Researcher: What surface does this 72-residue minibinder cover on its target, the pyrophosphatase PpaX from Eubacteriales?

The target sequence is MEKRKEFLVCIDSDGCVMDTMDLKHDKCLAPCMLMVWELGEYKIELTARWREINLYSLDRGTNRFRGLAKMLKEVNENYKRIEGLAGYVHWVSTTEELSDESLKEAYEETGNECMRKALAWSELVNGSMNFMHEGEVLAFDGVKEVLKEIVKEADIAVVSAGGNAEVQRDWKQNGLESYVNEFFTQEGGEKEILVEKLLEFGYDKDHVLMIGDAPSDLEAAGKNGILFYPILVREEEESWRKFLQGAWERFIALNYRGDFQRRVNQEFLDNF

The starting binder is MKVDLEKIKKLFKKLIDEFNEVLKKYGFKTITDEEIKELVSLVDNGDLDSISDVMDEVHDAFLDSLIEKQSR

This is the structural model for those sequences.
Amino acid sequence: MEKRKEFLVCIDSDGCVMDTMDLKHDKCLAPCMLMVWELGEYKIELTARWREINLYSLDRGTNRFRGLAKMLKEVNENYKRIEGLAGYVHWVSTTEELSDESLKEAYEETGNECMRKALAWSELVNGSMNFMHEGEVLAFDGVKEVLKEIVKEADIAVVSAGGNAEVQRDWKQNGLESYVNEFFTQEGGEKEILVEKLLEFGYDKDHVLMIGDAPSDLEAAGKNGILFYPILVREEEESWRKFLQGAWERFIALNYRGDFQRRVNQEFLDNF
Amino acid sequence: MKVDLEKIKKLFKKLIDEFNEVLKKYGFKTITDEEIKELVSLVDNGDLDSISDVMDEVHDAFLDSLIEKQSR
């Protein structure tokens, strides 16, 4: 990436620009869990509970294996015994890498039943997500109009936990790729590391804004000393509309840090 | 129309084949060729006119098959 403008806007993809977070959980992650652990008789209750744990709490955007562990603990406690759960939970809390590869190695060493099922689950989810991305992935209404205004004053970098090919395909399909200077995705590391790399191109921290929908976006901004604007869960289109009605002007005028930043952060945290 | 009918049928079969491959790998029950043929024939109904509907129908098909095994 090359710095072209004084300002930089870092933008998350899933659940922020792309109306995909609910879709991924409702069509992939939760249904595949019901399949693998044979929980169809509790479909309504567990689908609702999955949403509360993984979409509508401070755990939004967490690694899939961590989210699965939280859900399976409640399943084991209230619905159906989960064989091998303790070993799986231990792996989640101690592993250096929450990945299919690390889980495969742990399964091969232990023969743990919950790990076998979690591997199957993750592969089914990946297949479902591939299928979903070949379908109808839509940006939230109003995003394109906001990006048109942003590019007048700022460079745009996409900062996402998703895979590079997946994220670029979504932006291209929605006609948004041309606004982006560069995509920073899962292959480059965690979001806070991606933002740190972006700052090395010479942007002043007061000229950098992170836009996101998950606590990890707020955390990435905070750890790098940059500004944050939330896309509020279940109010995403309103958040994009409001962006141009005050927040953008404050950011460009260098009147964002302090009381305004604190207020939008509190609104974000209270919305969960 | 979000996706044409022929593309929907192709994607429907592709998802089932991918699920069966993973399920077989880990020792789970799969959907048979006969069951796939029946499910594809249902795509000609007006109720499967989006990718989201196709995904719901595929997941329900697998859930129903697994519940029947558990009930025994």

Modeller: It covers a mostly helical patch, where target Met35, Leu124 and Phe131 offer hydrophobic surface bordered by charged Lys27, Lys43, Glu123 and Glu134. The binder's first and third helices make most of the contact. All structures and outcomes here are computed predictions, not laboratory measurements. Each mutant is compared with the baseline, the best design so far.

Researcher: Binder Leu11 touches target Phe131 and Glu134, Leu15 touches target Phe131, Lys25 pairs with target Glu123, and Leu66 rests on target Met35. Is Leu11Pro/Leu15Pro/Lys25Tyr/Leu66Tyr likely to hurt the interaction?

Modeller: No, it is predicted to stay about the same, and the baseline stands. Pro11 and Tyr25 make no steady contact, Pro15 grazes target Asn130 and Phe131, and Tyr66 keeps target Met35. Proline usually disrupts helices, but the binder shifts, bringing its Ile16 and Phe19 onto target Phe131, which may compensate.

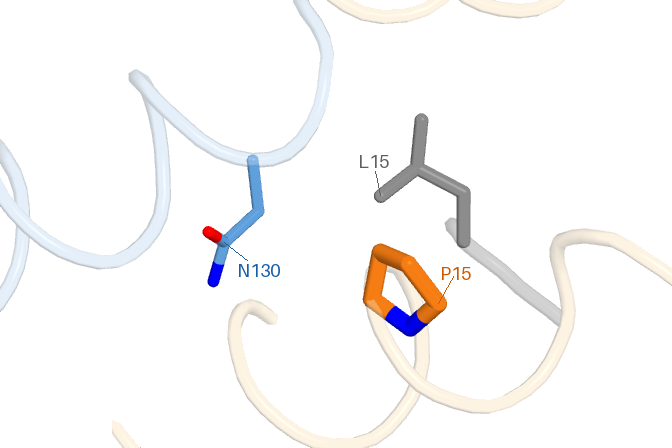
Leu15Pro near target Asn130, with the old binder overlaid on the new pose, the old side chain gray, the new orange and target residues blue. Dashes in these pictures mark polar contacts in a single prediction; a bond that most other predictions lack is treated as absent in the text.

Researcher: Binder Phe12 grazes target Phe131, Phe19 meets target Met35, Leu124 and Ser128, Leu23 touches target Leu124, and Leu66 touches target Met35. How does Phe12Met/Phe19Arg/Leu23Ile/Leu66Val look for binding?

Modeller: Poor; predicted binding deteriorates. Met12 still grazes target Phe131, Arg19 touches target Leu124 and hydrogen-bonds to Ser128, Ile23 moves to target Met35, and Val66 to target Glu38. Putting a charge against hydrophobic surface may be costly, though no edit is isolated.

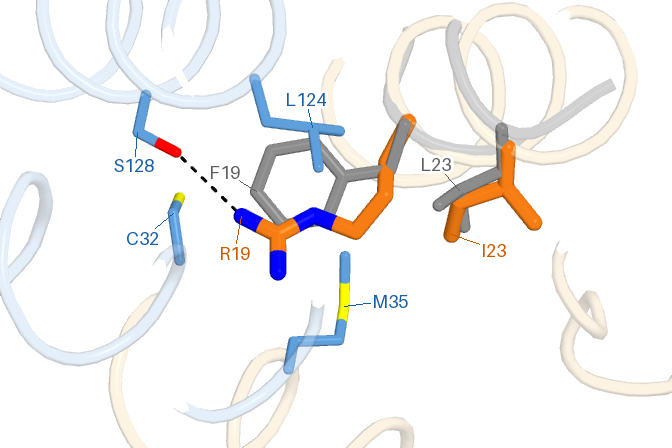
Phe19Arg/Leu23Ile with target Cys32, Met35, Leu124 and Ser128.

Researcher: Binder Leu63 lies against target Leu34 and Met35. Is Leu63Lys favourable or unfavourable for binding?

Modeller: Unfavourable, by prediction. Lys63 leaves that hydrophobic pair and sits beside target Lys43. Lost packing and repulsion between positive charges probably both contribute.

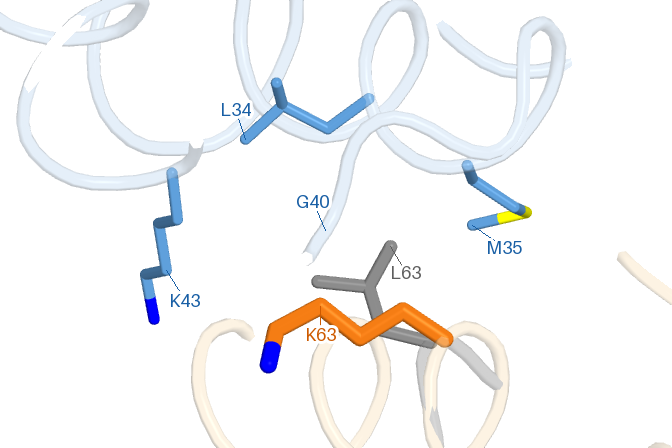
Leu63Lys with target Leu34, Met35, Gly40 and Lys43.

Researcher: Binder Leu66, late in the third helix, touches target Met35. Is the effect of Leu66Ile on affinity enhancing, neutral or detrimental?

Modeller: Enhancing, as modelled, so this becomes the baseline. Ile66 keeps target Met35, but the pose shifts: binder Phe12 settles onto target Phe131, and binder Met55 reaches target Glu134 and Gly135. Some contacts go, including binder Lys14's salt bridge to target Glu134. Isoleucine's branching near the backbone may favour this new seating.

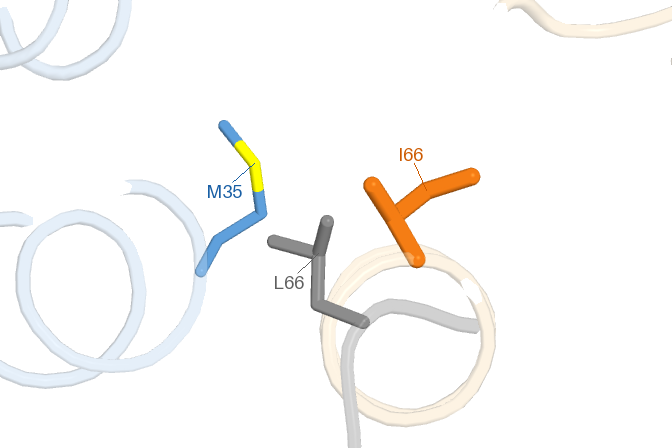
Leu66Ile beside target Met35, with the old binder overlaid on the new pose.

Researcher: Binder Val22, in the first helix, touches target Ala120, Glu123 and Leu124. What does Val22Ile do to the interaction?

Modeller: It is expected to loosen it. Ile22 retains target Glu123 and Leu124 but loses Ala120, while binder Met55 comes off target Phe131 and Glu134. The extra bulk may fit awkwardly among these neighbours.

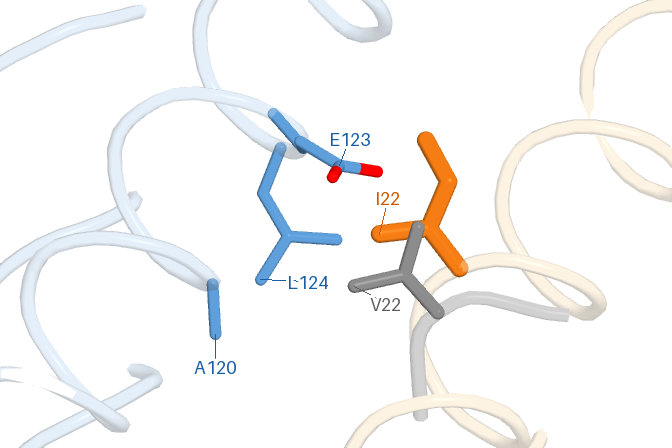
Val22Ile with target Ala120, Glu123 and Leu124.

Researcher: Binder Leu15 now touches target Gly127 and Phe131, Phe19 meets target Cys32 and Leu124, Val22 sits as before, and Leu63 touches target Pro31. Is Leu15Phe/Phe19Gln/Val22Ile/Leu63Asn likely to hurt?

Modeller: No, it is predicted to help, and all four edits join the baseline. Phe15 spans target Gly127, Ser128 and Phe131. Gln19 hydrogen-bonds to the target backbone at Leu124, and Asn63 does so at Lys27 while touching target Pro31 and Met35. Ile22 again meets target Glu123 and Leu124. Broader aromatic packing and satisfied amides plausibly explain the gain, but no single edit can take credit, and Ile22 may just be a passenger.

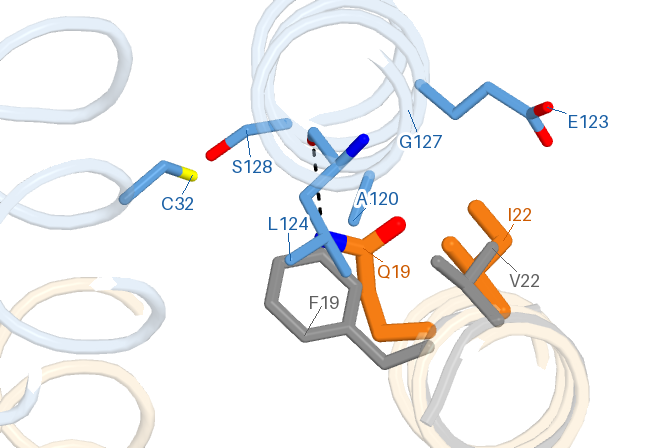
Phe19Gln/Val22Ile with target Cys32, Ala120, Glu123, Leu124, Gly127 and Ser128.

Researcher: Binder Phe28, in a loop, rests on target Val36, Lys117 and Ala120. How does Phe28Tyr look?

Modeller: Unremarkable, with predicted binding about unchanged, so it is not kept. Tyr28 touches target Val36 and hydrogen-bonds to its backbone, but loses the other two partners. The bond may simply offset the lost packing.

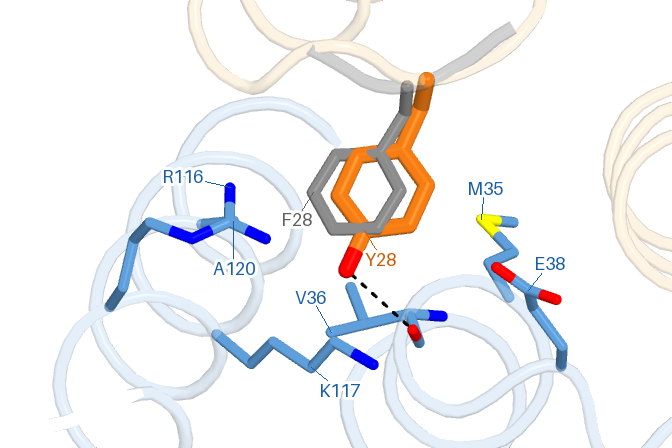
Phe28Tyr with target Val36, Lys117, Ala120 and their neighbours.

Researcher: Binder Phe15 and Gln19 cover the target helix from Leu124 to Phe131, while binder Asp56 and Asp60 touch target Lys27, Asp60 through a salt bridge. Is Phe15Leu/Gln19Leu/Asp56Leu/Asp60Glu favourable or unfavourable?

Modeller: Unfavourable, as computed. Leu15 holds only target Phe131, and Leu19 keeps its packing without the backbone hydrogen bond. Leu56 touches target Lys27 and Glu136, and Glu60 preserves the salt bridge. The first-helix losses are plausible causes, though the edits cannot be separated.

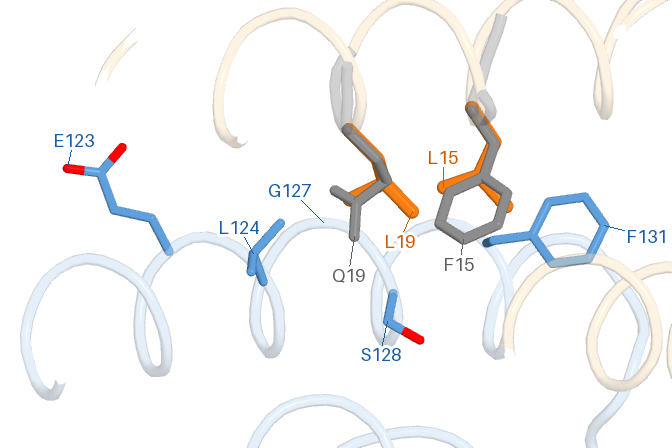
Phe15Leu/Gln19Leu with target Glu123, Leu124, Gly127, Ser128 and Phe131.

Researcher: Binder Lys7, early in the first helix, has no lasting target contact. How would you classify Lys7Arg?

Modeller: Neutral for predicted affinity, so the baseline stays. Arg7 only brushes target Glu134, probably too lightly to matter.

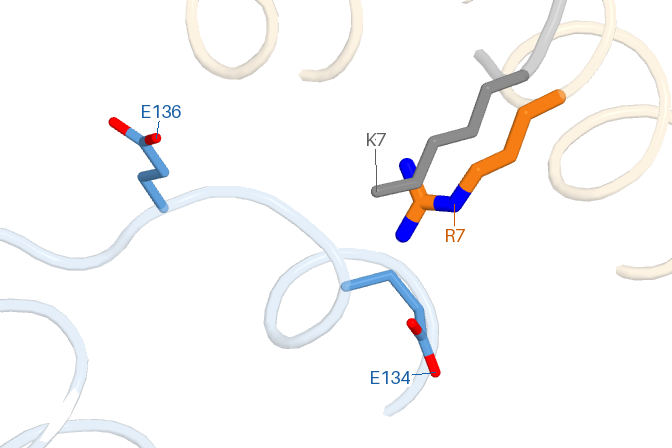
Lys7Arg with target Glu134 and Glu136.

Researcher: Binder Phe12 touches target Phe131, Ile22 meets target Glu123 and Leu124, Asn63 bonds to the target backbone at Lys27, and Ile66 touches target Met35. What does Phe12Ile/Ile22Arg/Asn63Leu/Ile66Trp do?

Modeller: It loosens the modelled interaction. Ile12 and Arg22 keep the same partners. Leu63 lies on target Leu34 and Met35 without the hydrogen bond, and Trp66 trades target Met35 for Glu38. Either of those last changes could contribute.

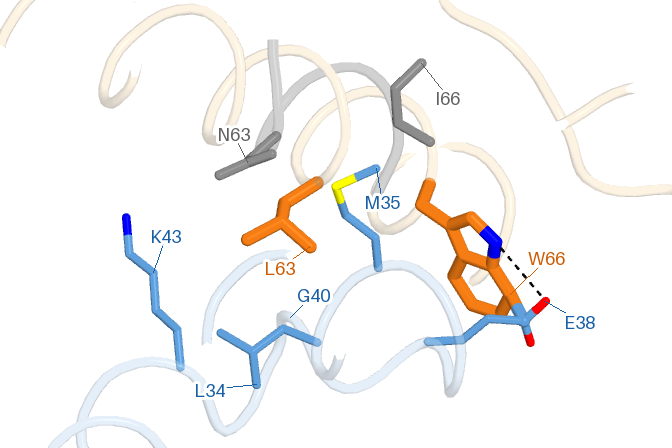
Asn63Leu/Ile66Trp with target Leu34, Met35 and Glu38, the old binder overlaid on the new pose.

Researcher: Binder Asp60, in the third helix, forms a salt bridge with target Lys27. Is Asp60Ser likely to hurt?

Modeller: No, the predicted interaction stays much the same, and Asp60 remains. Ser60 hydrogen-bonds to that lysine while binder Asp56 takes up the salt bridge, suggesting one acid can cover for the other.

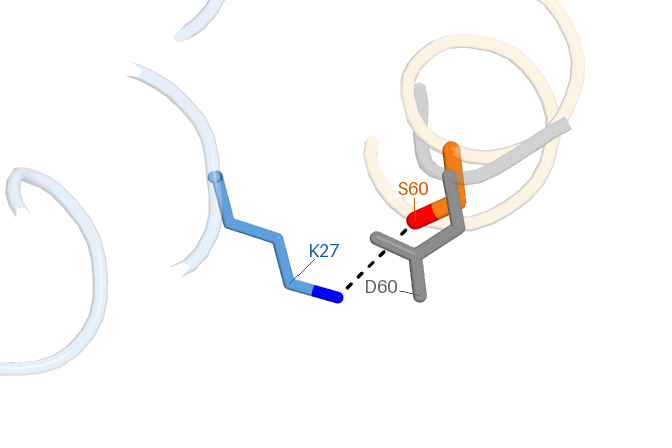
Asp60Ser beside target Lys27.

Researcher: Binder Phe15 spans target Gly127, Ser128 and Phe131, and Ser71 skims target Glu38 and Gly40. Binder Asp47, in a loop, and Phe62 lack steady contacts. How does Phe15Leu/Asp47Lys/Phe62Leu/Ser71Gln look?

Modeller: Very poor; predicted binding deteriorates sharply. Leu15 keeps only target Phe131, Leu62 reaches target Met35, and Lys47 and Gln71 find no stable partner. The binder shifts, and its Phe12 loses target Phe131. Removing the Phe15 ring may contribute, but the contacts do not clearly explain so large a drop.

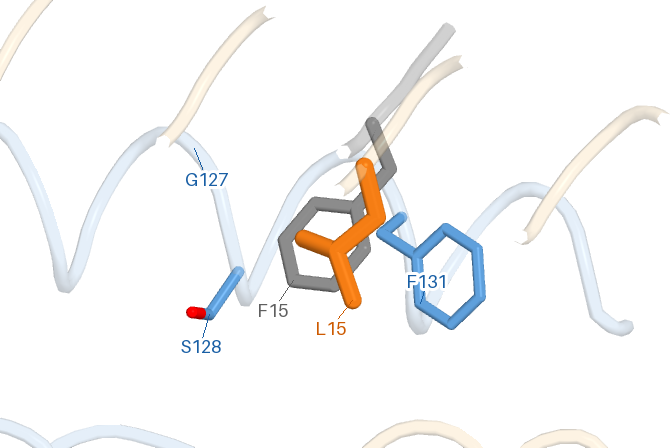
Phe15Leu with target Gly127, Ser128 and Phe131.

Researcher: Binder Phe12, in the first helix, sits against target Phe131. Is Phe12Leu favourable or unfavourable?

Modeller: Unfavourable, in the prediction. Leu12 scarcely reaches that ring, the pose moves, and binder Met55 loses target Glu134 and Gly135. The larger aromatic side chain probably helps hold this end in place.

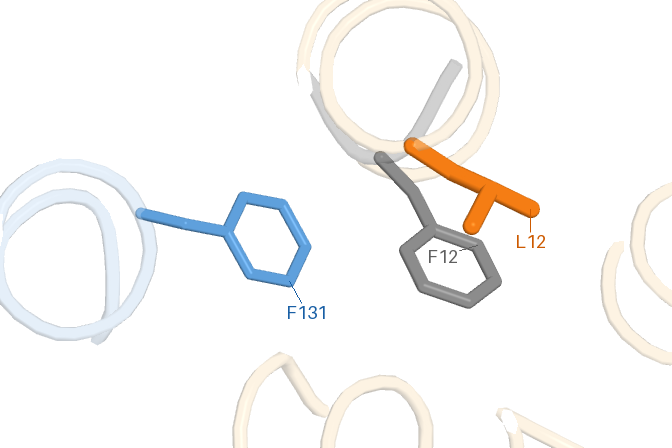
Phe12Leu beside target Phe131.

Researcher: Binder Asp64, in the third helix, makes a salt bridge with target Lys43. Is Asp64Glu enhancing, neutral or detrimental?

Modeller: Neutral for computed affinity, and it is not adopted. Glu64 keeps the bridge, so the flexible lysine seems to accept either length of acid.

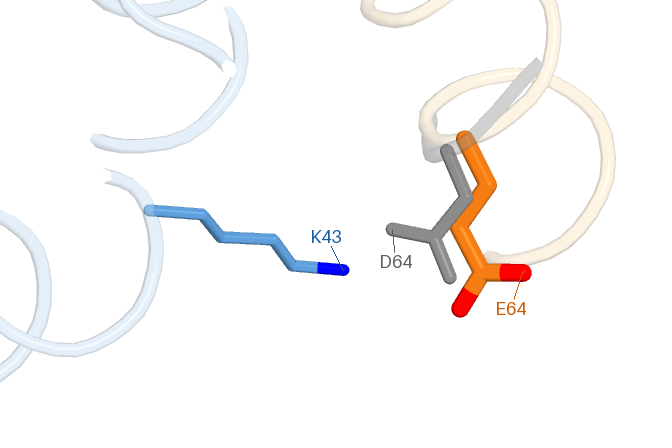
Asp64Glu beside target Lys43.

Researcher: Binder Ser71, near the chain's end, lightly contacts target Glu38 and Gly40. What does Ser71Arg do?

Modeller: Nothing notable; the predicted interaction holds, and so does the baseline. Arg71 lies against target Gly40 and Glu41 without a salt bridge, and such peripheral contact probably adds little.

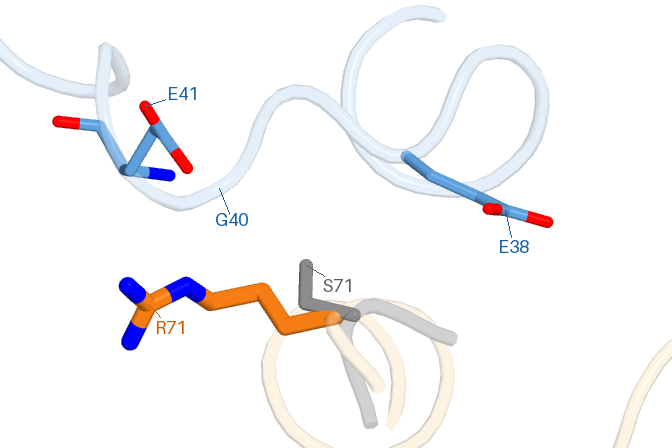
Ser71Arg with target Glu38, Gly40 and Glu41.

Researcher: Which design is best overall?

Modeller: The one carrying Leu15Phe/Phe19Gln/Val22Ile/Leu63Asn/Leu66Ile. It is predicted to be far better than the start, with a confidently modelled interface.

Its sequence is MKVDLEKIKKLFKKFIDEQNEILKKYGFKTITDEEIKELVSLVDNGDLDSISDVMDEVHDAFNDSIIEKQSR

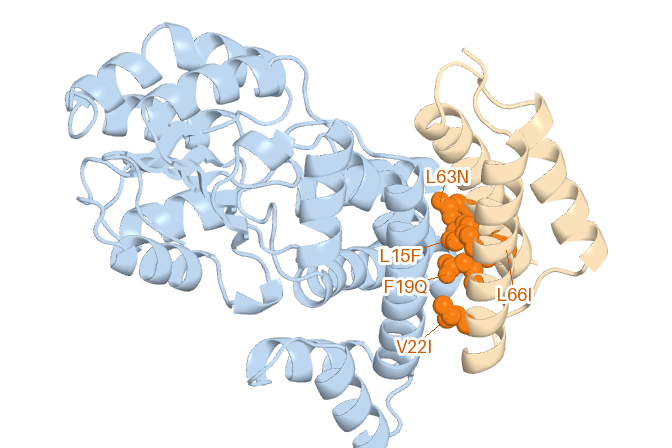
The whole final complex, with the target pale blue, the binder pale orange and side chains that differ from the start as orange spheres.

Researcher: What does this target want from a binder?

Modeller: The predictions favour aromatic rings at binder positions 12 and 15 around target Phe131, neutral amides at 19 and 63 that hydrogen-bond to the target backbone, and isoleucine at 66 against target Met35. Single edits support Phe12 and Ile66, whereas Phe15, Gln19 and Asn63 are supported only in combinations. Binder Tyr26, Phe28 and Met55 add packing, and acids at 60 and 64 complement target Lys27 and Lys43, although serine at 60 is tolerated with Asp56 nearby.

They disfavour lysine at binder position 63, leucine replacing Phe12, and Val22Ile on its own. With less certainty, they also argue against returning position 15 to leucine, placing arginine or leucine at 19, and using valine or tryptophan at 66, both of which leave target Met35 for Glu38.